Tuning a nanobody against a bacterial cupin

The nanobody covers a mixed surface on this bacterial cupin: strands exposing hydrophobic side chains, a helical stretch with an aspartate, and loops bearing lysines and arginines. Every outcome here is a predicted change in binding and every structure is computed; nothing is measured.

Target sequence: MIIRHSEEMKTILMEKMRGGTGTVTVRHLLNPDEMLGKGRLFAENILPPGASIGLHPHHGDIEAYYFVEGNGVYYNNDERFEVRPGDLTLVDDNDSHSIENTGDGVLRFIALILFTGENK

Starting nanobody: QVQLQESGGGLVQAGGSLRLSCAASRSIFRFFSLNWYRQPPGMQRELVATIIDGDYTEYADSVKGRFTISRDRARNTVYLQMNSLKPEDTGVYYCNADLGTSVKTGEKNYWGQGTQVTVSS

Predicted starting complex, target first:
């Protein structure tokens, strides 16, 4: 059993994440070992206005974003989508994606990375 | 339960290069971070480089621009490429795998046995 209060969560400030702009706060909800080899990320991402996570590929895994606050522009490869609270995106294995905060407040979303095959 | 094995240390002239390797006995995606530390002669162990999810890296100021940490998913291996080596870089280099905060195991960190790097002037 795990209970983890928000102040105990591992939090990293990533400058120019994946070649993007600004500083992204990544707060790990689960640590990678706690995902039992089924995934590598379950985290809350917080982007200040104008920040982005640059376009990057996934190999051997998929990533879902669930948006909880703010508005942004999401790319899947070269296709552009507007995103808002309550939206879900999923990048497939071997595709690329990016996210930019285009709003005036923070863009907040939950990120989940699952492997397409088992890792031990 | 995790074993980390460093290799690639040795004696090198100032200005030279070395590449350290750290092979892990489990998937490197099990760890919050993979790190290189060093212990200079007569000094405390110090953090040199960190790699975390998304290949985000951080470096000690003393090695920025000269050292590069990287990893290979297929080989479960972490590397430290050390260029423009200085006598001050001499020490034992340790691979470290950090689980983060895990209440399940009580274990937070795994360490290798270390590999000696000696940089002669």
């Amino acid at each position: 059993m795990i209970i983890r209060h928000s102040e105990e969560m591992k939090t990293i400030l990533m400058e120019k994440m994946r070649g993007g702009t600004g500083t992204v706060t990544v707060r790990h909800l689960l640590n990678p070992d706690e995902m039992l080899g089924k995934g590598r990320l379950f985290a809350e991402n917080i982007l200040p206005p104008g920040a982005s996570i640059g376009l990057h590929p996934h190999h051997g895994d998929i990533e879902a974003y669930y948006f909880v606050e703010g508005n942004g522009v999401y790319y899947n490869n070269d296709e552009r989508f507007e995103v808002r609270p309550g939206d879900l995106t999923l990048v497939d294995d071997n595709d690329s994606h990016s996210i930019e905060n285009t709003g005036d407040g923070v863009l907040r979303f939950i990120a989940l990375i699952l492997f397409t095959g088992e890792n031990k | 339960q995790v074993q980390l094995q460093e290799s690639g240390g040795g004696l090198v002239q100032a200005g030279g290069s070395l590449r350290l390797s750290c092979a892990a006995s489990r998937s490197i995606f099990r760890f919050f971070s993979l790190n290189w530390y060093r212990q200079p002669p007569g000094m405390q162990r110090e953090l040199v480089a960190t790699i975390i999810d998304g290949d985000y890296t951080e470096y000690a100021d003393s090695v920025k621009g000269r050292f590069t940490i990287s990893r290979d998913r297929a080989r479960n291996t972490v590397y430290l490429q050390m260029n423009s080596l200085k006598p001050e870089d001499t020490g034992v280099y340790y691979c470290n795998a950090d689980l983060g905060t895990s209440v399940k195991t009580g274990e937070k960190n795994y360490w290798g046995q270390g590999t000696q790097v000696t940089v002669s002037s």

Numbering is sequential along each chain and follows no antibody scheme. All substitutions are in the binder, and each variant is built on the best design so far.

The first variant combines R30N in CDR1 with Y56T in CDR2. Arg30 makes a salt bridge and a backbone hydrogen bond with target Asp33 and lies against target Leu36. Tyr56 rests on target Met14 and hydrogen bonds to the backbone of target Glu15. Set against the start, this variant is a much weaker predicted binder. It has no reliable pose, so the cause is uncertain, though shortening side chains in two contact loops may remove too much support.

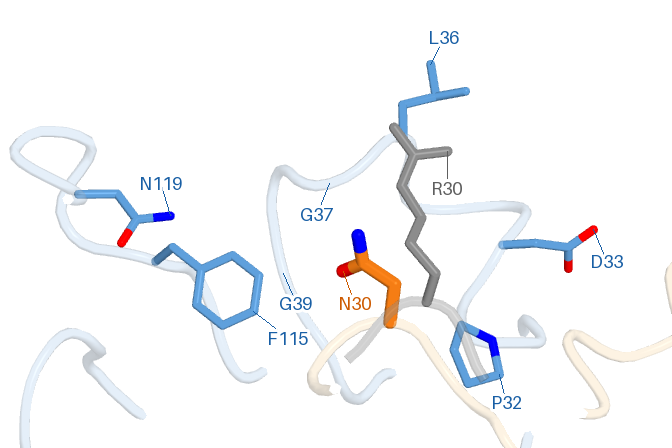
R30N, with the old side chain in gray, the new one in orange and target residues including Asp33 and Leu36 in blue. Only one of the repeated predictions is pictured each time, with dashes for its possible hydrogen bonds; the discussion ignores those that don't recur across predictions.

Next come F29L in CDR1 and G54L in CDR2. Phe29 sits against target Arg40 and Phe115, while Gly54 grazes target Arg18 and Arg40. Relative to the start, the pair makes the predicted interaction stronger, and both are carried forward. Leu29 contacts target Phe115 and Asn119, while Leu54 only brushes target Arg40. Binder Asp53 trades its salt bridge with target Arg40 for a hydrogen bond to target His28, and binder Asp55 gains a salt bridge with target Arg18. The benefit may come partly from these neighbours settling differently.

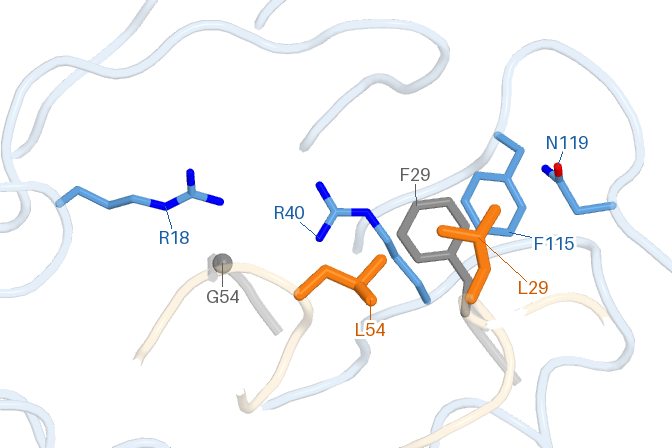
F29L and G54L with target Arg18, Arg40, Phe115 and Asn119.

L29D is then paired with K108Y in CDR3. Leu29 touches target Phe115 and Asn119, and Lys108 has no lasting target contact. For predicted binding, the pair is strongly detrimental. Asp29 stays against target Phe115 and forms a salt bridge with target Lys120, Tyr108 finds no steady partner, and binder Arg30 leaves target Leu36. These modest changes do not explain so large a loss.

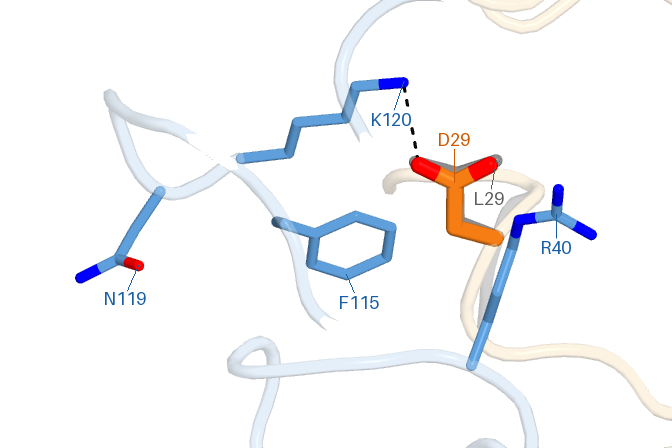
L29D with target Arg40, Phe115, Asn119 and Lys120.

I52E changes a CDR2 residue lying on target Ile12, and G100S changes a CDR3 glycine that skims target Lys10 and Asn31. Against the best design so far, this variant is modelled as a far weaker binder. No dependable pose emerges. Putting a carboxylate against a hydrophobic strand residue is probably costly, but the serine may contribute too.

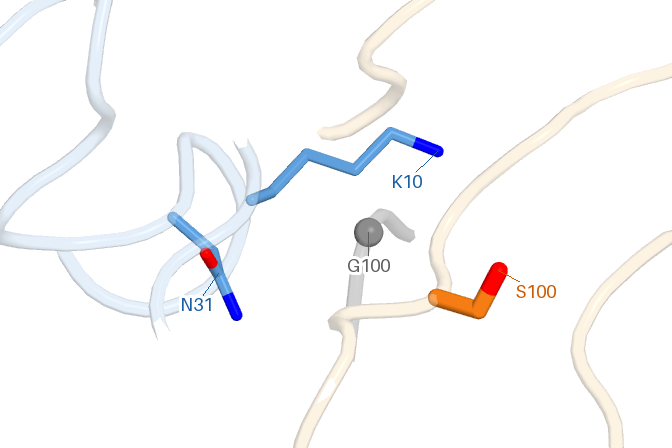
G100S with target Lys10 and Asn31.

R30E reverses the charge facing target Asp33, while S102I replaces a CDR3 serine in faint contact with target Lys10. Together they make the computed interaction much weaker than that of the best design so far. The binder cannot be placed with confidence. Repulsion between Glu30 and target Asp33 is a reasonable guess.

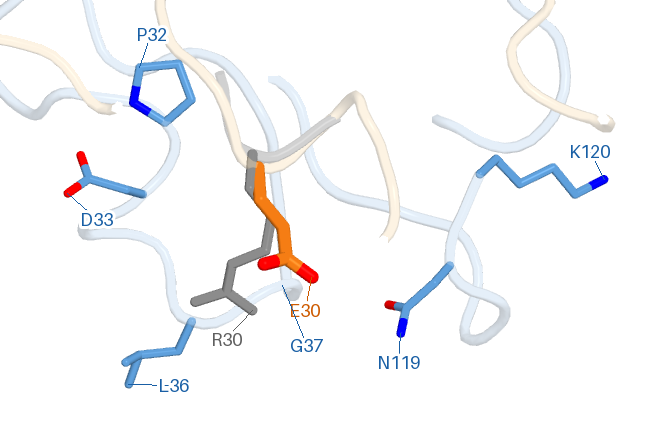
R30E with target Asp33, Leu36 and Lys120.

S27L and L99F enlarge two side chains: Ser27 in CDR1, which just reaches target Lys120, and Leu99 in CDR3, which rests against target Asp33. The combination is predicted to be very harmful to binding. Crowding is possible, but without a trustworthy pose there are no contacts to confirm it.

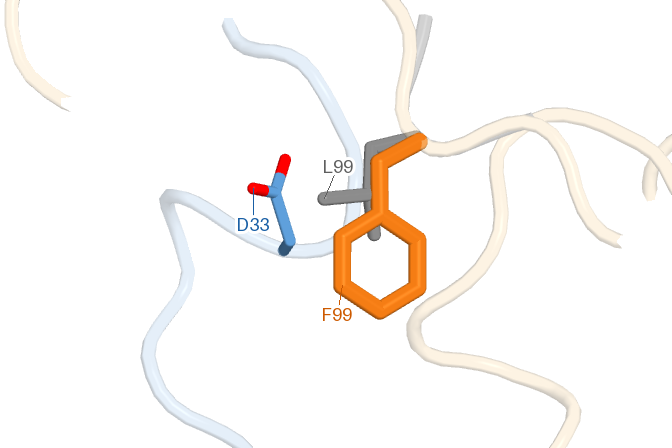
L99F with target Asp33.

R30V comes with I52N, altering the arginine on target Asp33 and Leu36 and the isoleucine on target Ile12. This variant is a weaker predicted binder than the best design so far. Val30 keeps the backbone bond and packing with target Asp33 but loses the salt bridge and the Leu36 contact. Asn52 still meets target Ile12, though an amide probably suits it less well. CDR2 also rearranges: Leu54 gains target Met14 and Val26, while Tyr56 loses its bond to target Glu15.

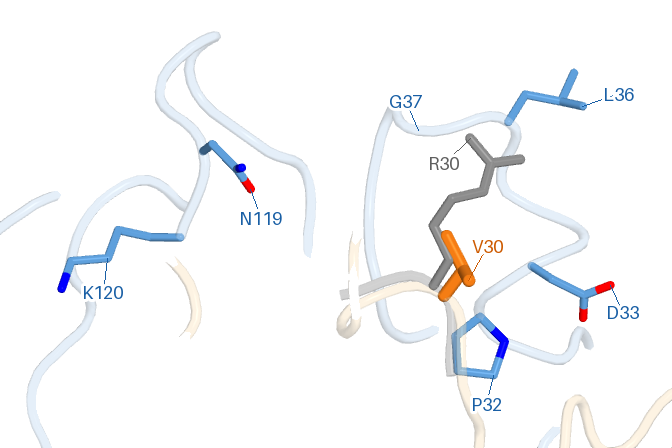
R30V with target Pro32, Asp33 and Leu36.

D55Q neutralises the aspartate paired with target Arg18, and L99S shrinks the leucine against target Asp33. Relative to the best design so far, they greatly weaken the modelled interaction. Gln55 still touches Arg18, with a hydrogen bond replacing the salt bridge, and Ser99 hardly reaches target Asn31 and Asp33. Lost charge pairing and lost packing could both matter.

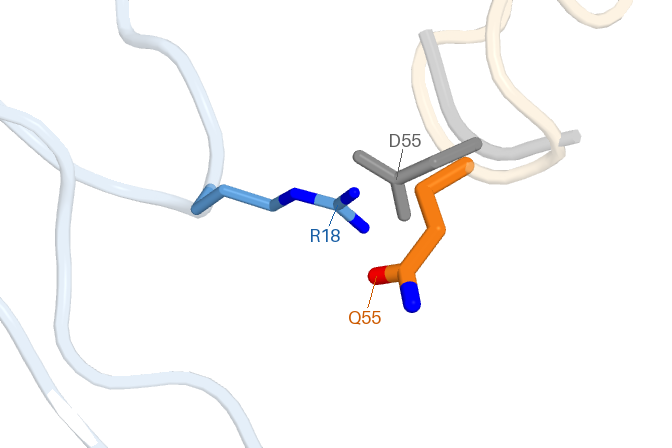
D55Q with target Arg18.

Y56F removes the hydroxyl from the tyrosine at target Met14 and Glu15, while G100P replaces the glycine near target Lys10 and Asn31. The expected effect on binding is severely detrimental. The pose is unresolved. Phenylalanine lacks tyrosine's hydrogen-bonding group and proline restricts the backbone, so either could be responsible.

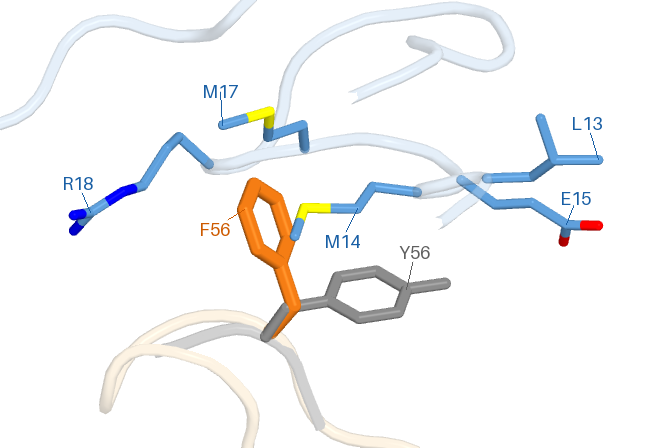
Y56F, with the variant laid onto the earlier design's pose, near target Met14, Glu15 and Met17.

L29D now appears with R30I. Leu29 contacts target Phe115 and Asn119, and Arg30 contacts target Asp33 and Leu36. Set against the best design so far, this variant is a stronger predicted binder, and both substitutions are kept. Asp29 retains Phe115 and forms a salt bridge with target Lys120. Ile30 gives up the arginine's salt bridge but preserves the backbone bond and packing with Asp33, and binder Asp53 adds packing against target His28. The new charge pair may help, although it also formed in the much weaker K108Y combination, so context matters.

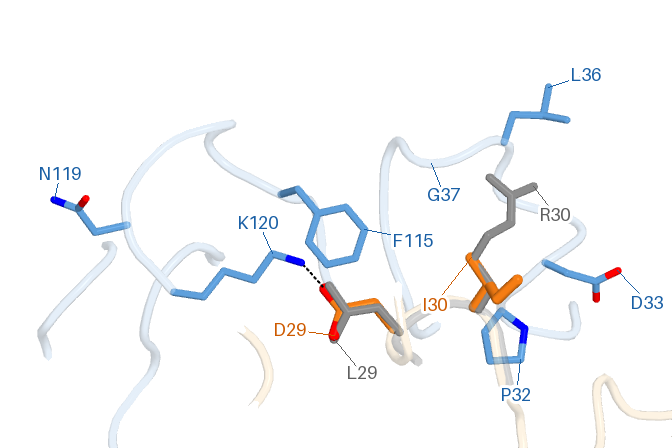
R30I and L29D with target Asp33, Phe115 and Lys120.

G100F and E107D both lie in CDR3, where Gly100 lightly touches target Lys10 and Asn31 and Glu107 has no steady partner. They make the predicted interaction weaker than that of the best design so far. Phe100 packs against both target residues, and Asp107 stays unengaged. Binder Asp55 gains a salt bridge with target Arg40, but framework Arg73 loses its bonds to target His59 and Asp61. The added packing may come at the expense of those polar contacts.

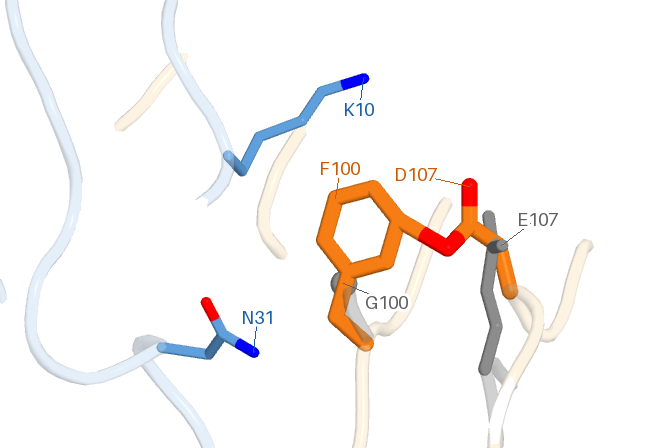
G100F and E107D with target Lys10 and Asn31.

L99I reshapes the leucine on target Asp33, and S102R replaces a serine now grazing target Asn31 and Glu34. For computed binding, this is highly detrimental. Ile99 still meets Asp33, while Arg102 makes only glancing contacts, including target Arg4 and Glu34. The pose shifts, taking binder Phe32 off target Ile12 and breaking the bond from binder Arg73 to target His59. The contacts gained in the shift apparently do not compensate.

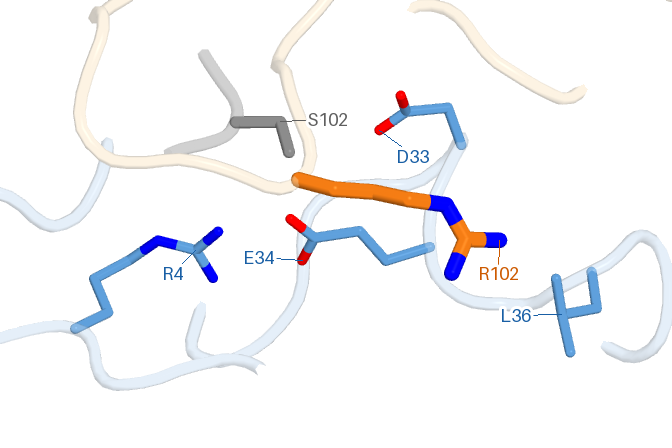
S102R with target Arg4, Asp33, Glu34 and Leu36.

I30R and T101G follow. Ile30 lies on target Asp33 with a backbone bond, and Thr101 in CDR3 bonds through its backbone to target Arg4 and Asn31. This variant is modelled as a stronger binder than the best design so far, and both substitutions carry forward. Arg30 regains the Asp33 salt bridge, contacts target Leu36, Gly37 and Lys120, and bonds to the Lys120 backbone. Gly101 keeps only the Asn31 bond. Binder Arg26 now pairs with target Asp33, and binder Ser27 and Asp29 pack against target Lys120. This fuller CDR1 network probably explains the gain, though neither substitution is tested alone.

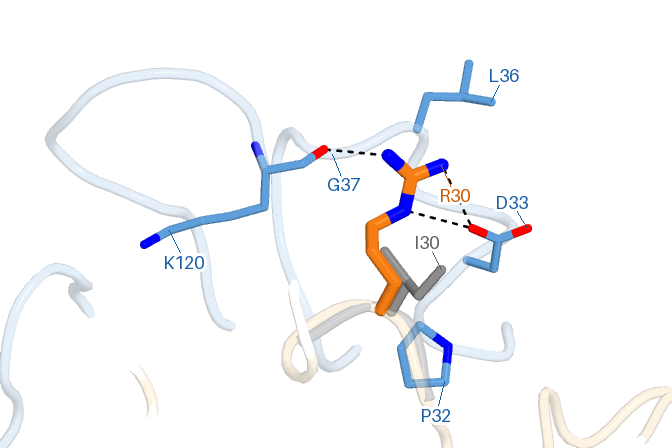
I30R with target Asp33, Leu36, Gly37 and Lys120.

Y56F is next combined with L99F. Tyr56 now covers target Ile12, Met14 and Glu15 and bonds to the Glu15 backbone, while Leu99 remains on target Asp33. Relative to the best design so far, the predicted interaction is far weaker. No convincing pose is found, as in each substitution's earlier pairing. The missing hydroxyl, the bulkier ring at 99, or both may be to blame.

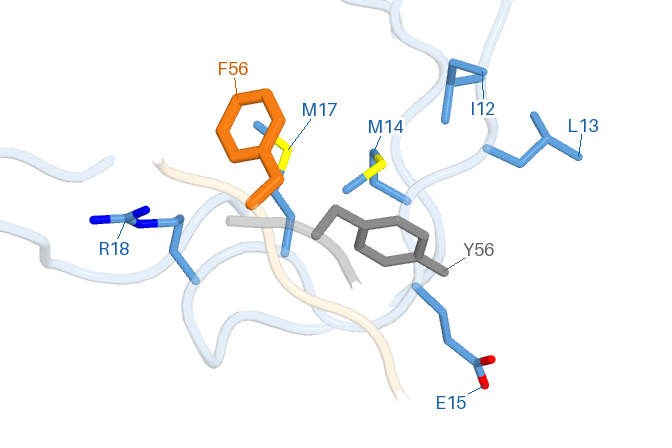
Y56F with target Ile12, Met14 and Glu15.

S102N and V103A alter adjacent CDR3 residues. Ser102 brushes target Arg4 and Glu8, and Val103 has packing and a backbone bond with Glu8. For predicted binding, the pair is about neutral and is not kept. Asn102 remains peripheral, Ala103 loses steady contact, and binder Gly101 loses its bond to target Asn31. This edge of the interface seems to contribute little.

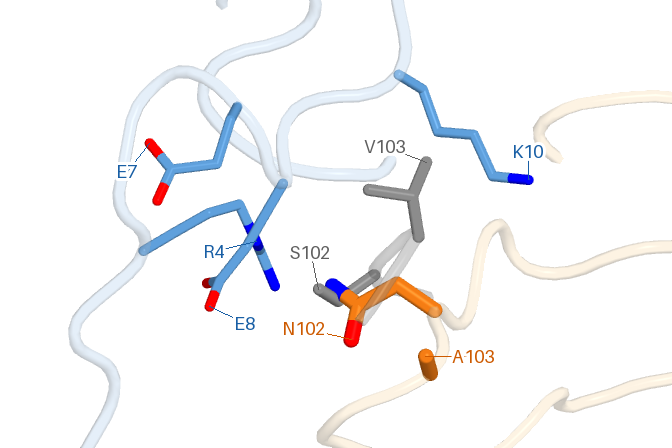
S102N and V103A with target Arg4, Glu7, Glu8 and Lys10.

D29N and R30S remove two CDR1 charges: Asp29 pairs with target Lys120, and Arg30 spans target Asp33, Leu36, Gly37 and Lys120. This variant is expected to bind much more weakly than the best design so far. Asn29 keeps only target Phe115, and Ser30 keeps only packing and the backbone bond with Asp33. Binder Arg26 also loses its salt bridge and Ser27 its packing, suggesting that the loop's contacts depend on one another.

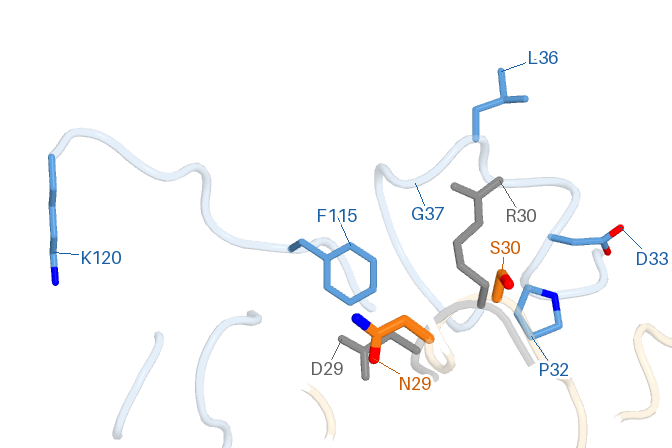
R30S and D29N with target Asp33, Phe115 and Lys120.

S27D changes the serine against target Lys120, and L99A trims the leucine against target Asp33. They leave the modelled interaction much weaker than that of the best design so far. Despite its opposite charge, Asp27 scarcely touches Lys120, and Ala99 only grazes target Asn31. Binder Arg30 loses target Gly37 and Lys120. A loosened CDR1 and lost leucine packing are both plausible causes.

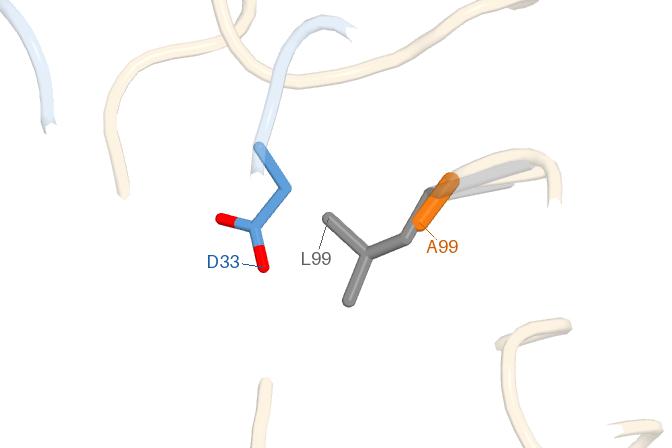
L99A with target Asp33.

R26K and S27G replace the CDR1 arginine paired with target Asp33 and the serine on target Lys120. The predicted effect on binding is strongly detrimental. Neither new residue holds a target contact, and binder Arg30 loses target Leu36, Gly37 and its bond to the Lys120 backbone. Lysine may not reproduce arginine's geometry, or glycine may make the loop too mobile.

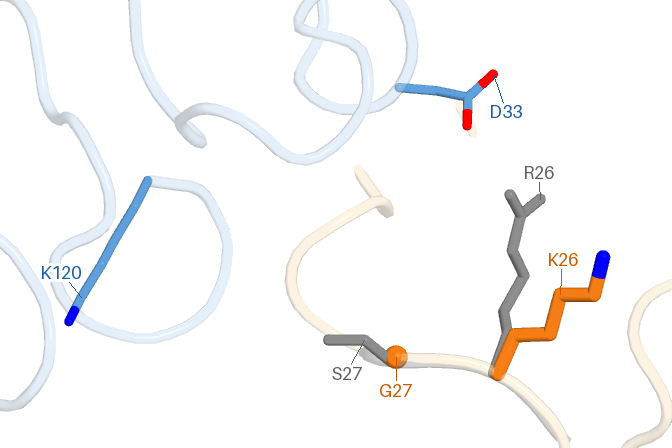
S27G and R26K with target Asp33 and Lys120.

The best design overall is the one produced by I30R and T101G. Because position 30 returns to arginine, it differs from the start only by F29D, G54L and T101G. It is predicted to bind far better than the start, with a confidently modelled interface.

Final nanobody: QVQLQESGGGLVQAGGSLRLSCAASRSIDRFFSLNWYRQPPGMQRELVATIIDLDYTEYADSVKGRFTISRDRARNTVYLQMNSLKPEDTGVYYCNADLGGSVKTGEKNYWGQGTQVTVSS

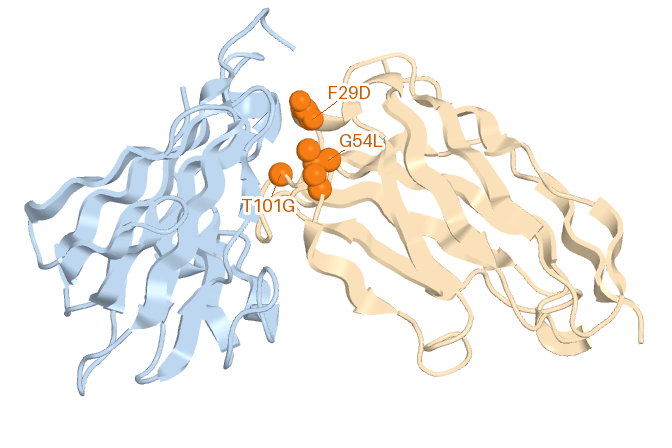
The final complex, with the target in pale blue, the binder in pale orange and side chains that differ from the start as orange spheres.

The predictions favor a CDR1 that complements target Asp33 and Lys120 together, with arginines at 26 and 30, serine at 27 and aspartate at 29. Isoleucine also serves at 30 beside Asp29, and the backbone bond from that position to target Asp33 persists in every variant with a clear pose. On the target's strands, the favored design places binder Phe32 and Ile52 against Ile12 and a tyrosine, hydroxyl included, at 56 against Met14 and Glu15. It also keeps an acid at 55 for target Arg18, framework Arg73 for target His59 and Asp61, leucine at 99, and glycines at 100 and 101.

Since substitutions come in pairs, the cautions are inferences. The predictions argue against acidic or small polar residues at 30, polar residues at 52, replacing Tyr56 or Leu99, and adding a side chain at 100. Positions 102 and 103 appear to tolerate modest changes, although both variants with a bulky residue at 102 fare much worse.